# Fitting a minibinder to YtkD

How does a small protein grip a surface where greasy side chains lie among charged ones? Covering hydrophobic groups is favorable, but any polar group that loses its water needs a new partner. That is our problem on YtkD, a nucleoside triphosphatase from Bacillaceae.

Here is the target sequence: MEVFKDYNGGTVRLSFQKGSFLEKAKHVLVICRYKDSWLLTDHQERGWEFPGGKCEAGETIEEAARREVREETGALLDDLRFIGEYEVKLDGLSFVKAIYWGHAAELEKKDSYLETDGPVLFKGDLLAERMDSRFSFIMKDDVVKRSIEMLEGKL

Here is our starting minibinder, 90 residues long: MEVLVIDVESLEELDEVIEALESGELEVEGDREVYLRALRAVYKAIKLGYIKIDDGLEVSFHRVGDEVEATFYFPDDDAPVPAVRITLPV

This is the structural model for those sequences.
């Protein structure tokens, strides 16, 4: 269990074990790759970020992960794996989110990506560049950093 | 005991409810600052992107002894399970 502050002052508790929090995760964050690139979406208000969102009624968290990735980027995943959960506490509110790793087989061009401007394929050093103003605050806290470090060096 | 239920479909509608409580147009039992603290917290969480209000949000307030408990429901959930809970002093 790792504990830190996020960019907005929320208290984050991060675990790489399923079922670590009392509340079940209702939201998903998907750390995605497509070929040699990180697969991000360009959120119209927040900037570049990994795709994700809220689980809908009757939907599993994995179904939500696939749906959100396709809606926001057009990507069709051929691999999807759980990597962790995190809780954010802010002003007495508590939110639990699941973290998944995703590999995209195809990138389908769509007429609309709703609240995003569609996929961004980023080949640079994400951990070195994520503090740039183009990136969403979601990319700037330690959840993304620790998750990527877990995937790259600790497997 | 349920004392207030608010049902909104957008951040703009939530802001209108907050304004109505601030002005007194929306009448509530007890100290309206209790309700405002809960609503302002969720407004901030949505505005900062911690949660989404895609298909709306219902907030129900319940008196539990000397406290008011706010429970937040999202309409798409299979059951009305609180997404977030705040216990506020009365």
């Amino acid at each position: 269990m790792e504990v830190f502050k996020d960019y907005n002052g929320g208290t984050v508790r991060l675990s790489f074990q399923k079922g670590s929090f009392l509340e079940k995760a209702k939201h998903v964050l998907v750390i995605c790759r497509y070929k040699d690139s990180w697969l991000l979406t360009d959120h119209q208000e927040r900037g570049w970020e990994f795709p994700g969102g809220k689980c809908e009624a009757g939907e599993t968290i994995e179904e939500a992960a696939r749906r959100e990735v396709r809606e926001e980027t057009g990507a069709l995943l051929d691999d999807l794996r759980f990597i962790g959960e995190y809780e954010v506490k802010l002003d007495g509110l508590s939110f639990v989110k699941a973290i998944y790793w995703g590999h995209a087989a195809e990138l389908e061009k769509k007429d609309s990506y709703l609240e995003t401007d569609g996929p961004v394929l980023f080949k640079g050093d994400l951990l070195a560049e994520r503090m740039d103003s183009r990136f969403s605050f979601i990319m700037k806290d330690d959840v993304v950093k620790r998750s990527i470090e877990m995937l790259e060096g600790k497997l | 005991m349920e004392v207030l239920v608010i049902d909104v479909e957008s951040l703009e509608e939530l802001d209108e409810v907050i304004e109505a409580l601030e002005s007194g147009e929306l009448e509530v039992e007890g100290d309206r600052e209790v309700y405002l603290r809960a609503l302002r917290a969720v407004y901030k969480a949505i505005k900062l992107g911690y949660i989404k209000i895609d298909d709306g949000l219902e907030v129900s307030f319940h008196r539990v002894g000397d406290e008011v408990e706010a429970t937040f429901y999202f309409p798409d959930d299979d059951a009305p399970v609180p997404a977030v809970r705040i216990t506020l002093p009365v």

Every structure and outcome we discuss is a computed prediction, with no laboratory measurement behind it. Each variant is made from the best design so far, the template, and compared with it. Replacements are always in the binder.

## 1. A41I and A45L

We begin by enlarging two alanines in helix 2. The starting design has no reliable placement on the target, so we cannot say what they touch. The variant ranks lower. It cannot be placed either, which leaves the reason open.

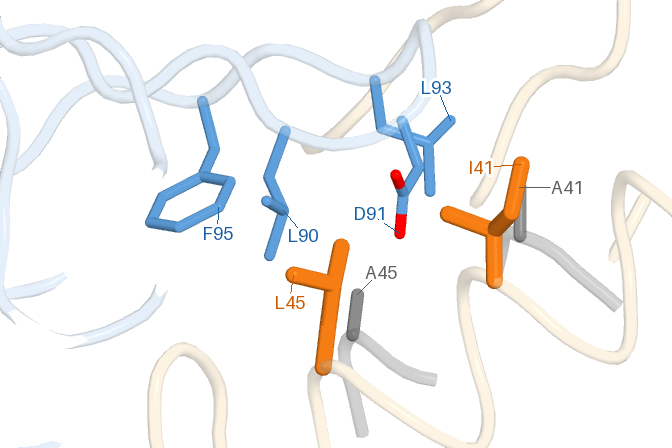
A41I and A45L near target L90, D91, L93 and F95, with old side chains in gray, new ones in orange and target residues in blue. Dashes in these pictures mark polar contacts in a single prediction; some don't hold up in repeat predictions, and the text doesn't count them.

## 2. D77F

Next, a loop aspartate with unknown partners trades its charge for an aromatic ring. Predicted affinity falls, and we have no trustworthy contacts to explain why.

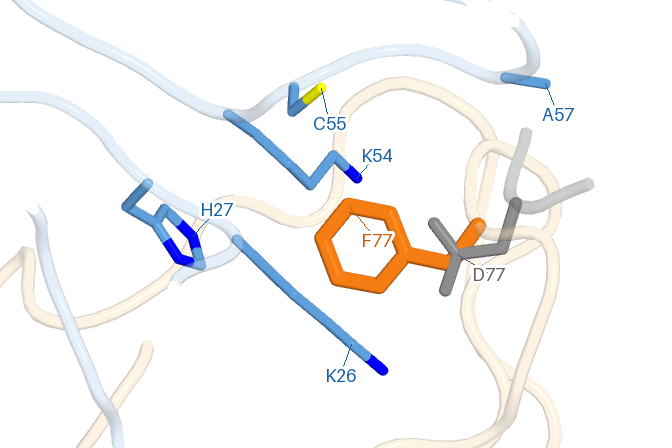
D77F with target K26, H27, K54 and A57.

## 3. G49L and Y50N

Here a loop glycine becomes leucine, and the tyrosine beside it becomes asparagine. Their original contacts are unknown. The predicted effect is negative. The docking remains uncertain, and we cannot separate the two replacements.

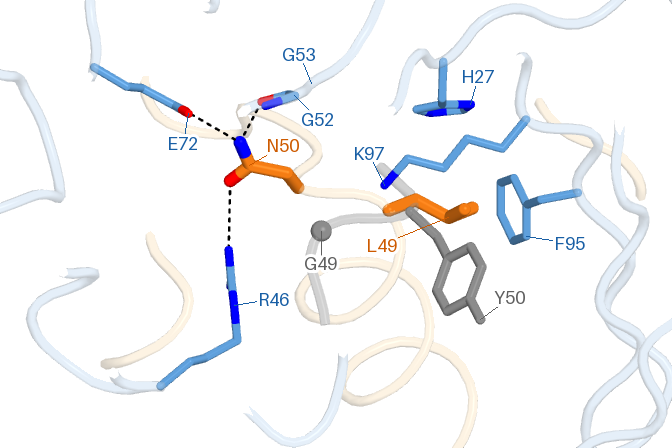
G49L and Y50N with target H27, R46, F95 and K97, the old binder overlaid on the new pose.

## 4. A45L and D76M

Now leucine at position 45 in helix 2 is paired with methionine in place of a loop aspartate, again with no known contacts to start from. Predicted affinity is lower, and no dependable interface emerges to account for it.

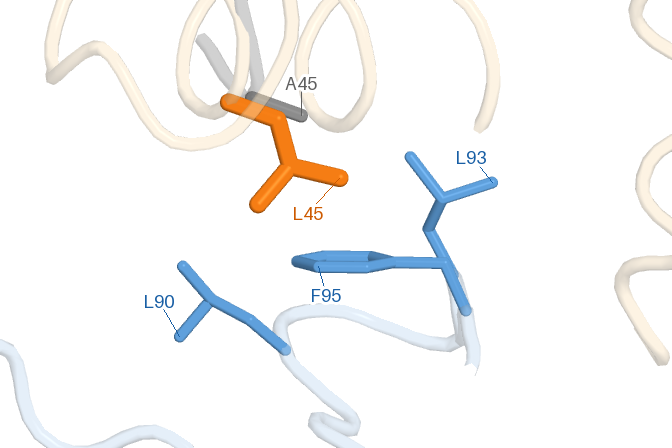
A45L with target L90, L93 and F95.

## 5. A45Y

What about tyrosine alone at that same helix alanine? This variant ranks lower and has no clear placement. Every variant that enlarges A45 has lost ground, so a small residue may suit the position, though only this one tests it in isolation.

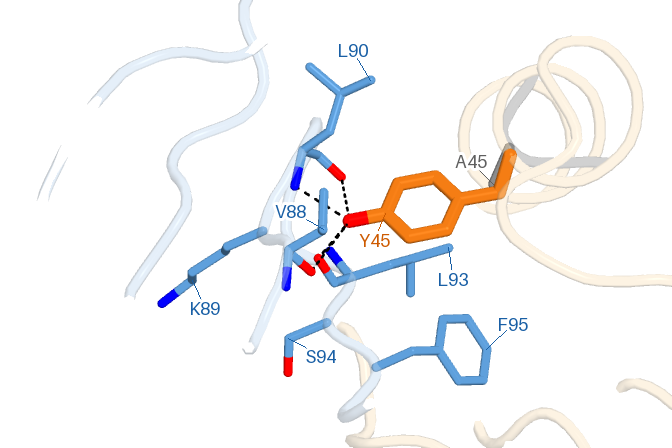
A45Y with target V88, L90, L93 and F95.

## 6. K44E and I51V

We reverse a charge in helix 2 and trim a loop isoleucine by one carbon, without knowing what either residue touches. Predicted affinity falls. The geometry is too uncertain to suggest a cause, and the starting design remains our template.

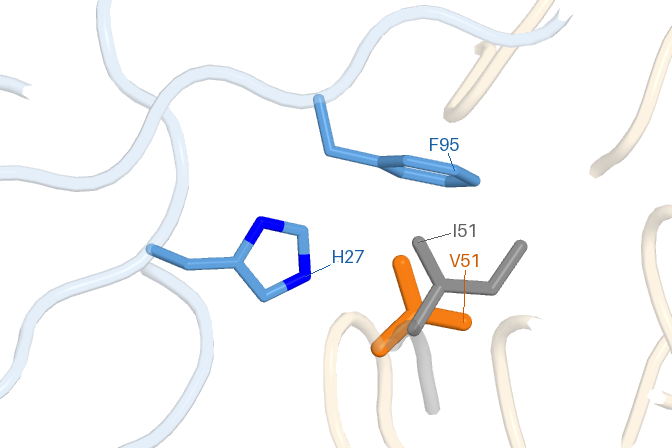
I51V with target H27 and F95.

## 7. K52D and F74Y

A loop lysine becomes aspartate, while a phenylalanine in strand 3 acquires a hydroxyl. Neither old residue has assignable contacts. Predicted affinity rises, and this variant becomes the template.

We now have an interface to read. Binder D52 forms a salt bridge with target K54. Binder Y74 rests against target H27 and K54 and hydrogen-bonds to the histidine. An acid plausibly suits that lysine better than another positive charge does, and the hydroxyl may help fix the orientation, but this comparison cannot divide the credit.

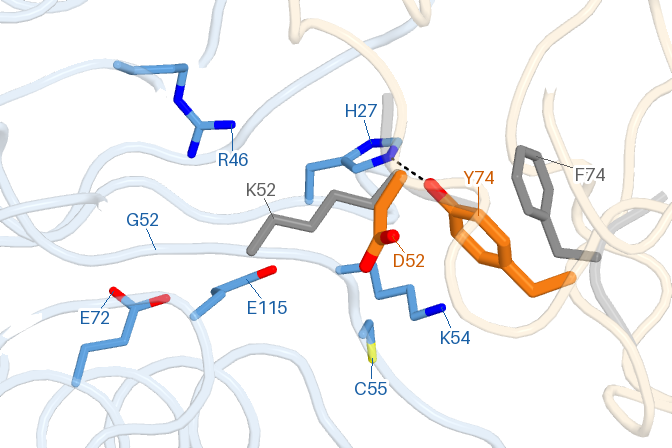
K52D and F74Y with target H27, R46, K54 and E115.

## 8. G49A and V84G

Loop residue G49, which grazes target R46 and F137, gains a methyl group. In strand 4, V84 loses the side chain that lies against target L93 and F95. The predicted effect is strongly positive, and we carry both replacements forward.

The new residues touch little: A49 brushes target R46, and G84 skims target E23, S94 and F95. Elsewhere, binder A45, D76 and A83 gain contacts with target L93, A57 and K26, respectively, while binder D77 loses its salt bridge to target K26. Perhaps the pair lets the binder settle into a better overall fit, since the local contacts do not explain so large a gain.

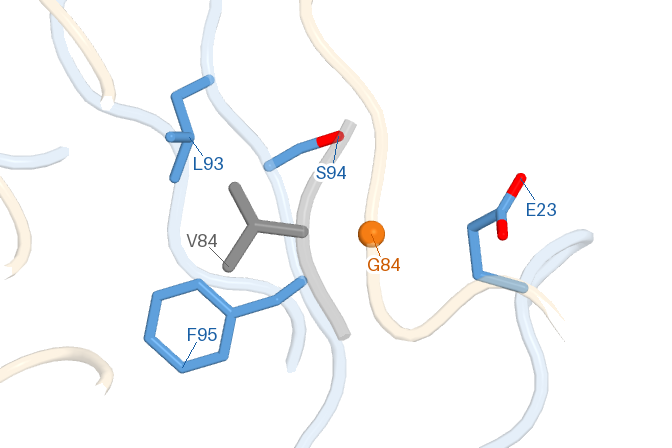
V84G with target E23, L93, S94 and F95.

## 9. I86N

Farther along strand 4, an isoleucine touching target L93 becomes a polar asparagine. Predicted affinity is higher, so N86 joins the template.

The asparagine still meets target L93, also contacts G92, and hydrogen-bonds to the backbone of D91. An amide probably suits this target loop because it can engage the exposed backbone. Other contacts shift too: binder Y50 gains contact with target D6 and a backbone hydrogen bond to target K97, while binder T87 loses its backbone hydrogen bond with target G92.

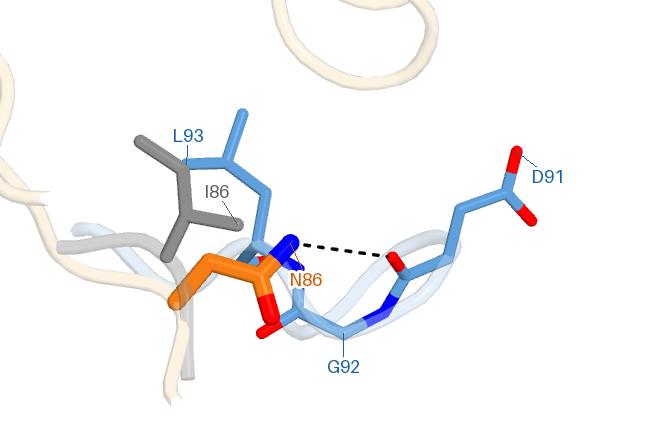
I86N with target D91, G92 and L93.

## 10. Y74F

Now we remove just the hydroxyl from Y74, which lies against target K26, H27 and K54 and hydrogen-bonds to H27. Predicted affinity falls sharply, and the template keeps its tyrosine.

Phenylalanine touches the same residues, but the hydrogen bond is gone, as is the salt bridge from binder D52 to target K54. New contacts from helix 2 to target L93 and F95 do not compensate. We can infer that the hydroxyl helps hold this polar region in register.

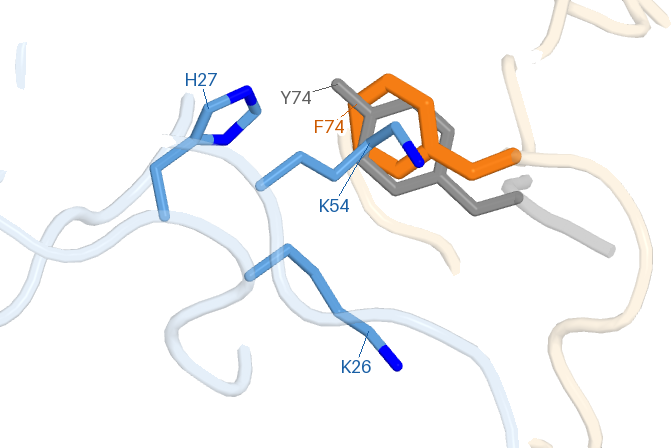
Y74F with target K26, H27 and K54.

## 11. Y74F and N86I

This variant restores two starting residues, replacing the tyrosine bonded to target H27 and the asparagine bonded to the backbone of target D91. It ranks far lower.

Both new side chains retain the packing but lose the hydrogen bonds. Binder D52 gains a backbone hydrogen bond to target H27 but again loses its salt bridge. Packing alone seems a poor substitute for these polar links.

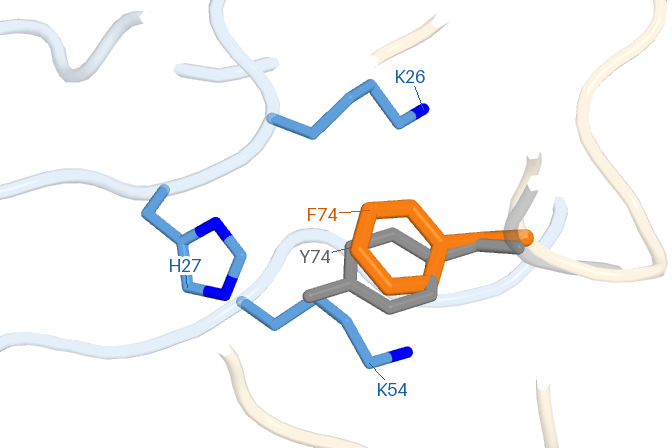
Y74F in the paired replacement, with target K26, H27 and K54.

## 12. A83T

In strand 4, A83 sits against target K26, and we replace it with the larger, branched threonine. The predicted effect is strongly negative.

T83 leaves that lysine and only grazes target G92, L93 and S94. Binder Y50 also loses its packing against target D6 and N8. Such widespread changes suggest that the extra bulk displaces the binder.

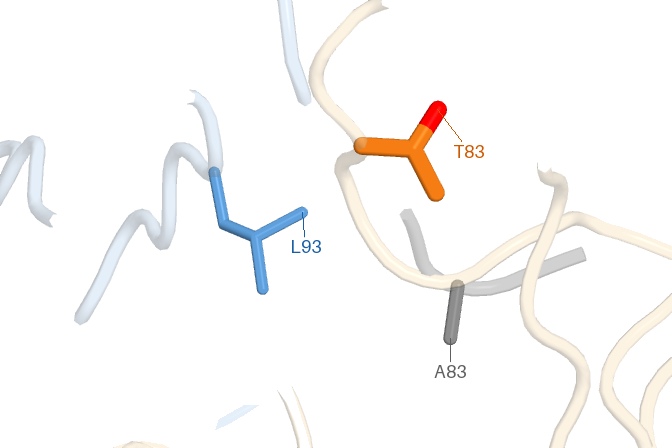
A83T with target L93, the old binder overlaid on the new pose.

## 13. Y50E and T87H

Glutamate replaces loop residue Y50, and histidine replaces T87 in strand 4. The tyrosine hydrogen-bonds to target D6 and N8, lies against V88, L90 and F95, and makes a backbone hydrogen bond to K97. The threonine scarcely reaches target G92.

Predicted affinity is much lower, and the binder can no longer be placed reliably. Losing a well-connected ring and putting an acid near target D6 is a plausible cause, although T87H may contribute.

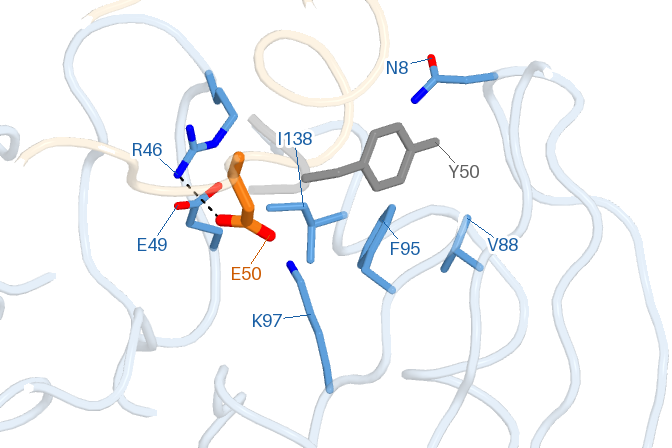
Y50E with target N8, R46, V88, F95 and K97.

## 14. I51H

Loop residue I51, which nestles against target H27 and F95, becomes histidine. Predicted affinity falls steeply, leaving no dependable pose to inspect. A flat, polar ring may fit poorly where the branched hydrocarbon sits. The earlier variant with valine here also ranks lower than its template, though it carries a second replacement.

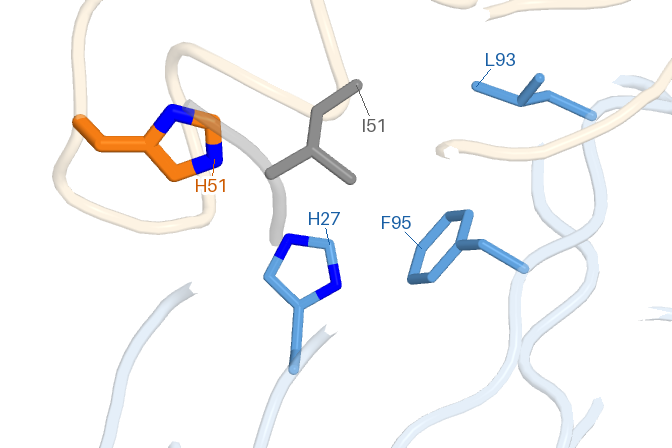
I51H with target H27, L93 and F95, the variant overlaid on the template's pose.

## 15. Y74F and V81D

We pair removal of the hydroxyl that bonds to target H27 with aspartate in place of V81, a strand 4 residue touching target K26. The variant ranks far lower, and its placement is uncertain.

Y74F is already costly alone, but it retains a readable interface, so V81D may add further disruption. An acid near a lysine does not guarantee a salt bridge.

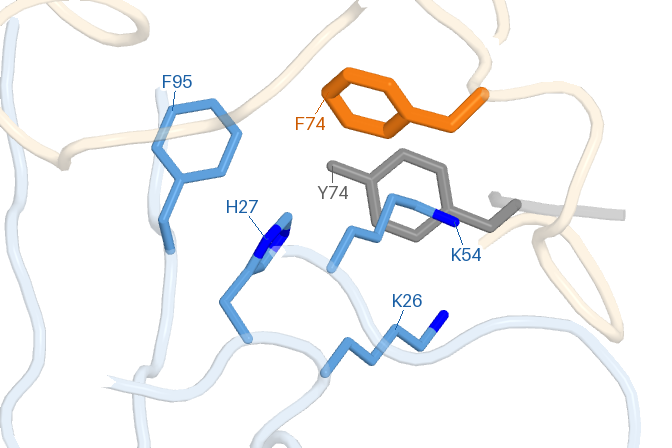
Y74F with target K26, H27, K54 and F95.

## What YtkD asks of a binder

The best design is variant 9, which carries G49A, K52D, F74Y, V84G and I86N. Its predicted affinity is far higher than the starting design's, and its interface is modelled with confidence.

Here is its sequence: MEVLVIDVESLEELDEVIEALESGELEVEGDREVYLRALRAVYKAIKLAYIDIDDGLEVSFHRVGDEVEATFYYPDDDAPVPAGRNTLPV

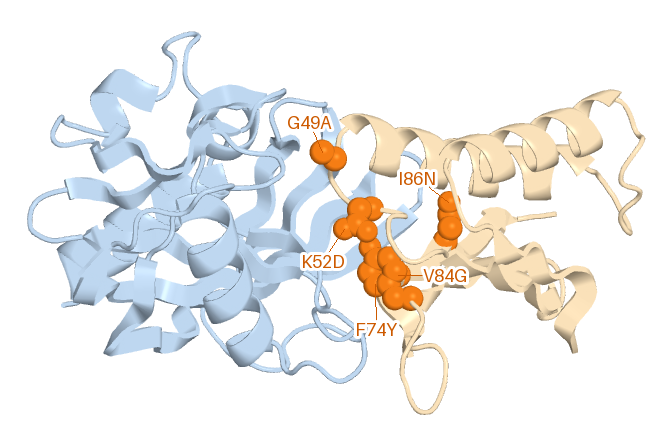
The final complex, with the target in pale blue, the binder in pale orange and side chains that differ from the start as orange spheres.

The predictions favor hydrophobic cover for target L93 and F95, supplied by binder V42, I51 and F72. Around it, they favor side chains that both pack and hydrogen-bond: tyrosine at 74 for target H27, asparagine at 86 for the backbone of target D91, and probably tyrosine at 50 for target D6 and N8. The first two have the clearest support, because single replacements test them.

Complementary charges complete the modelled interface. Binder D52 and D55 pair with target K54, binder K44 with target D91, and binder R85 with target E23. R85 also joins backbone to backbone with target S94.

Finally, the predictions favor keeping alanine at binder position 83, along with the combination of A49 and G84. They disfavor threonine at 83, histidine at 51, possibly acids at 50 and 81, and any exchange of the hydrogen bonds at 74 and 86 for packing alone.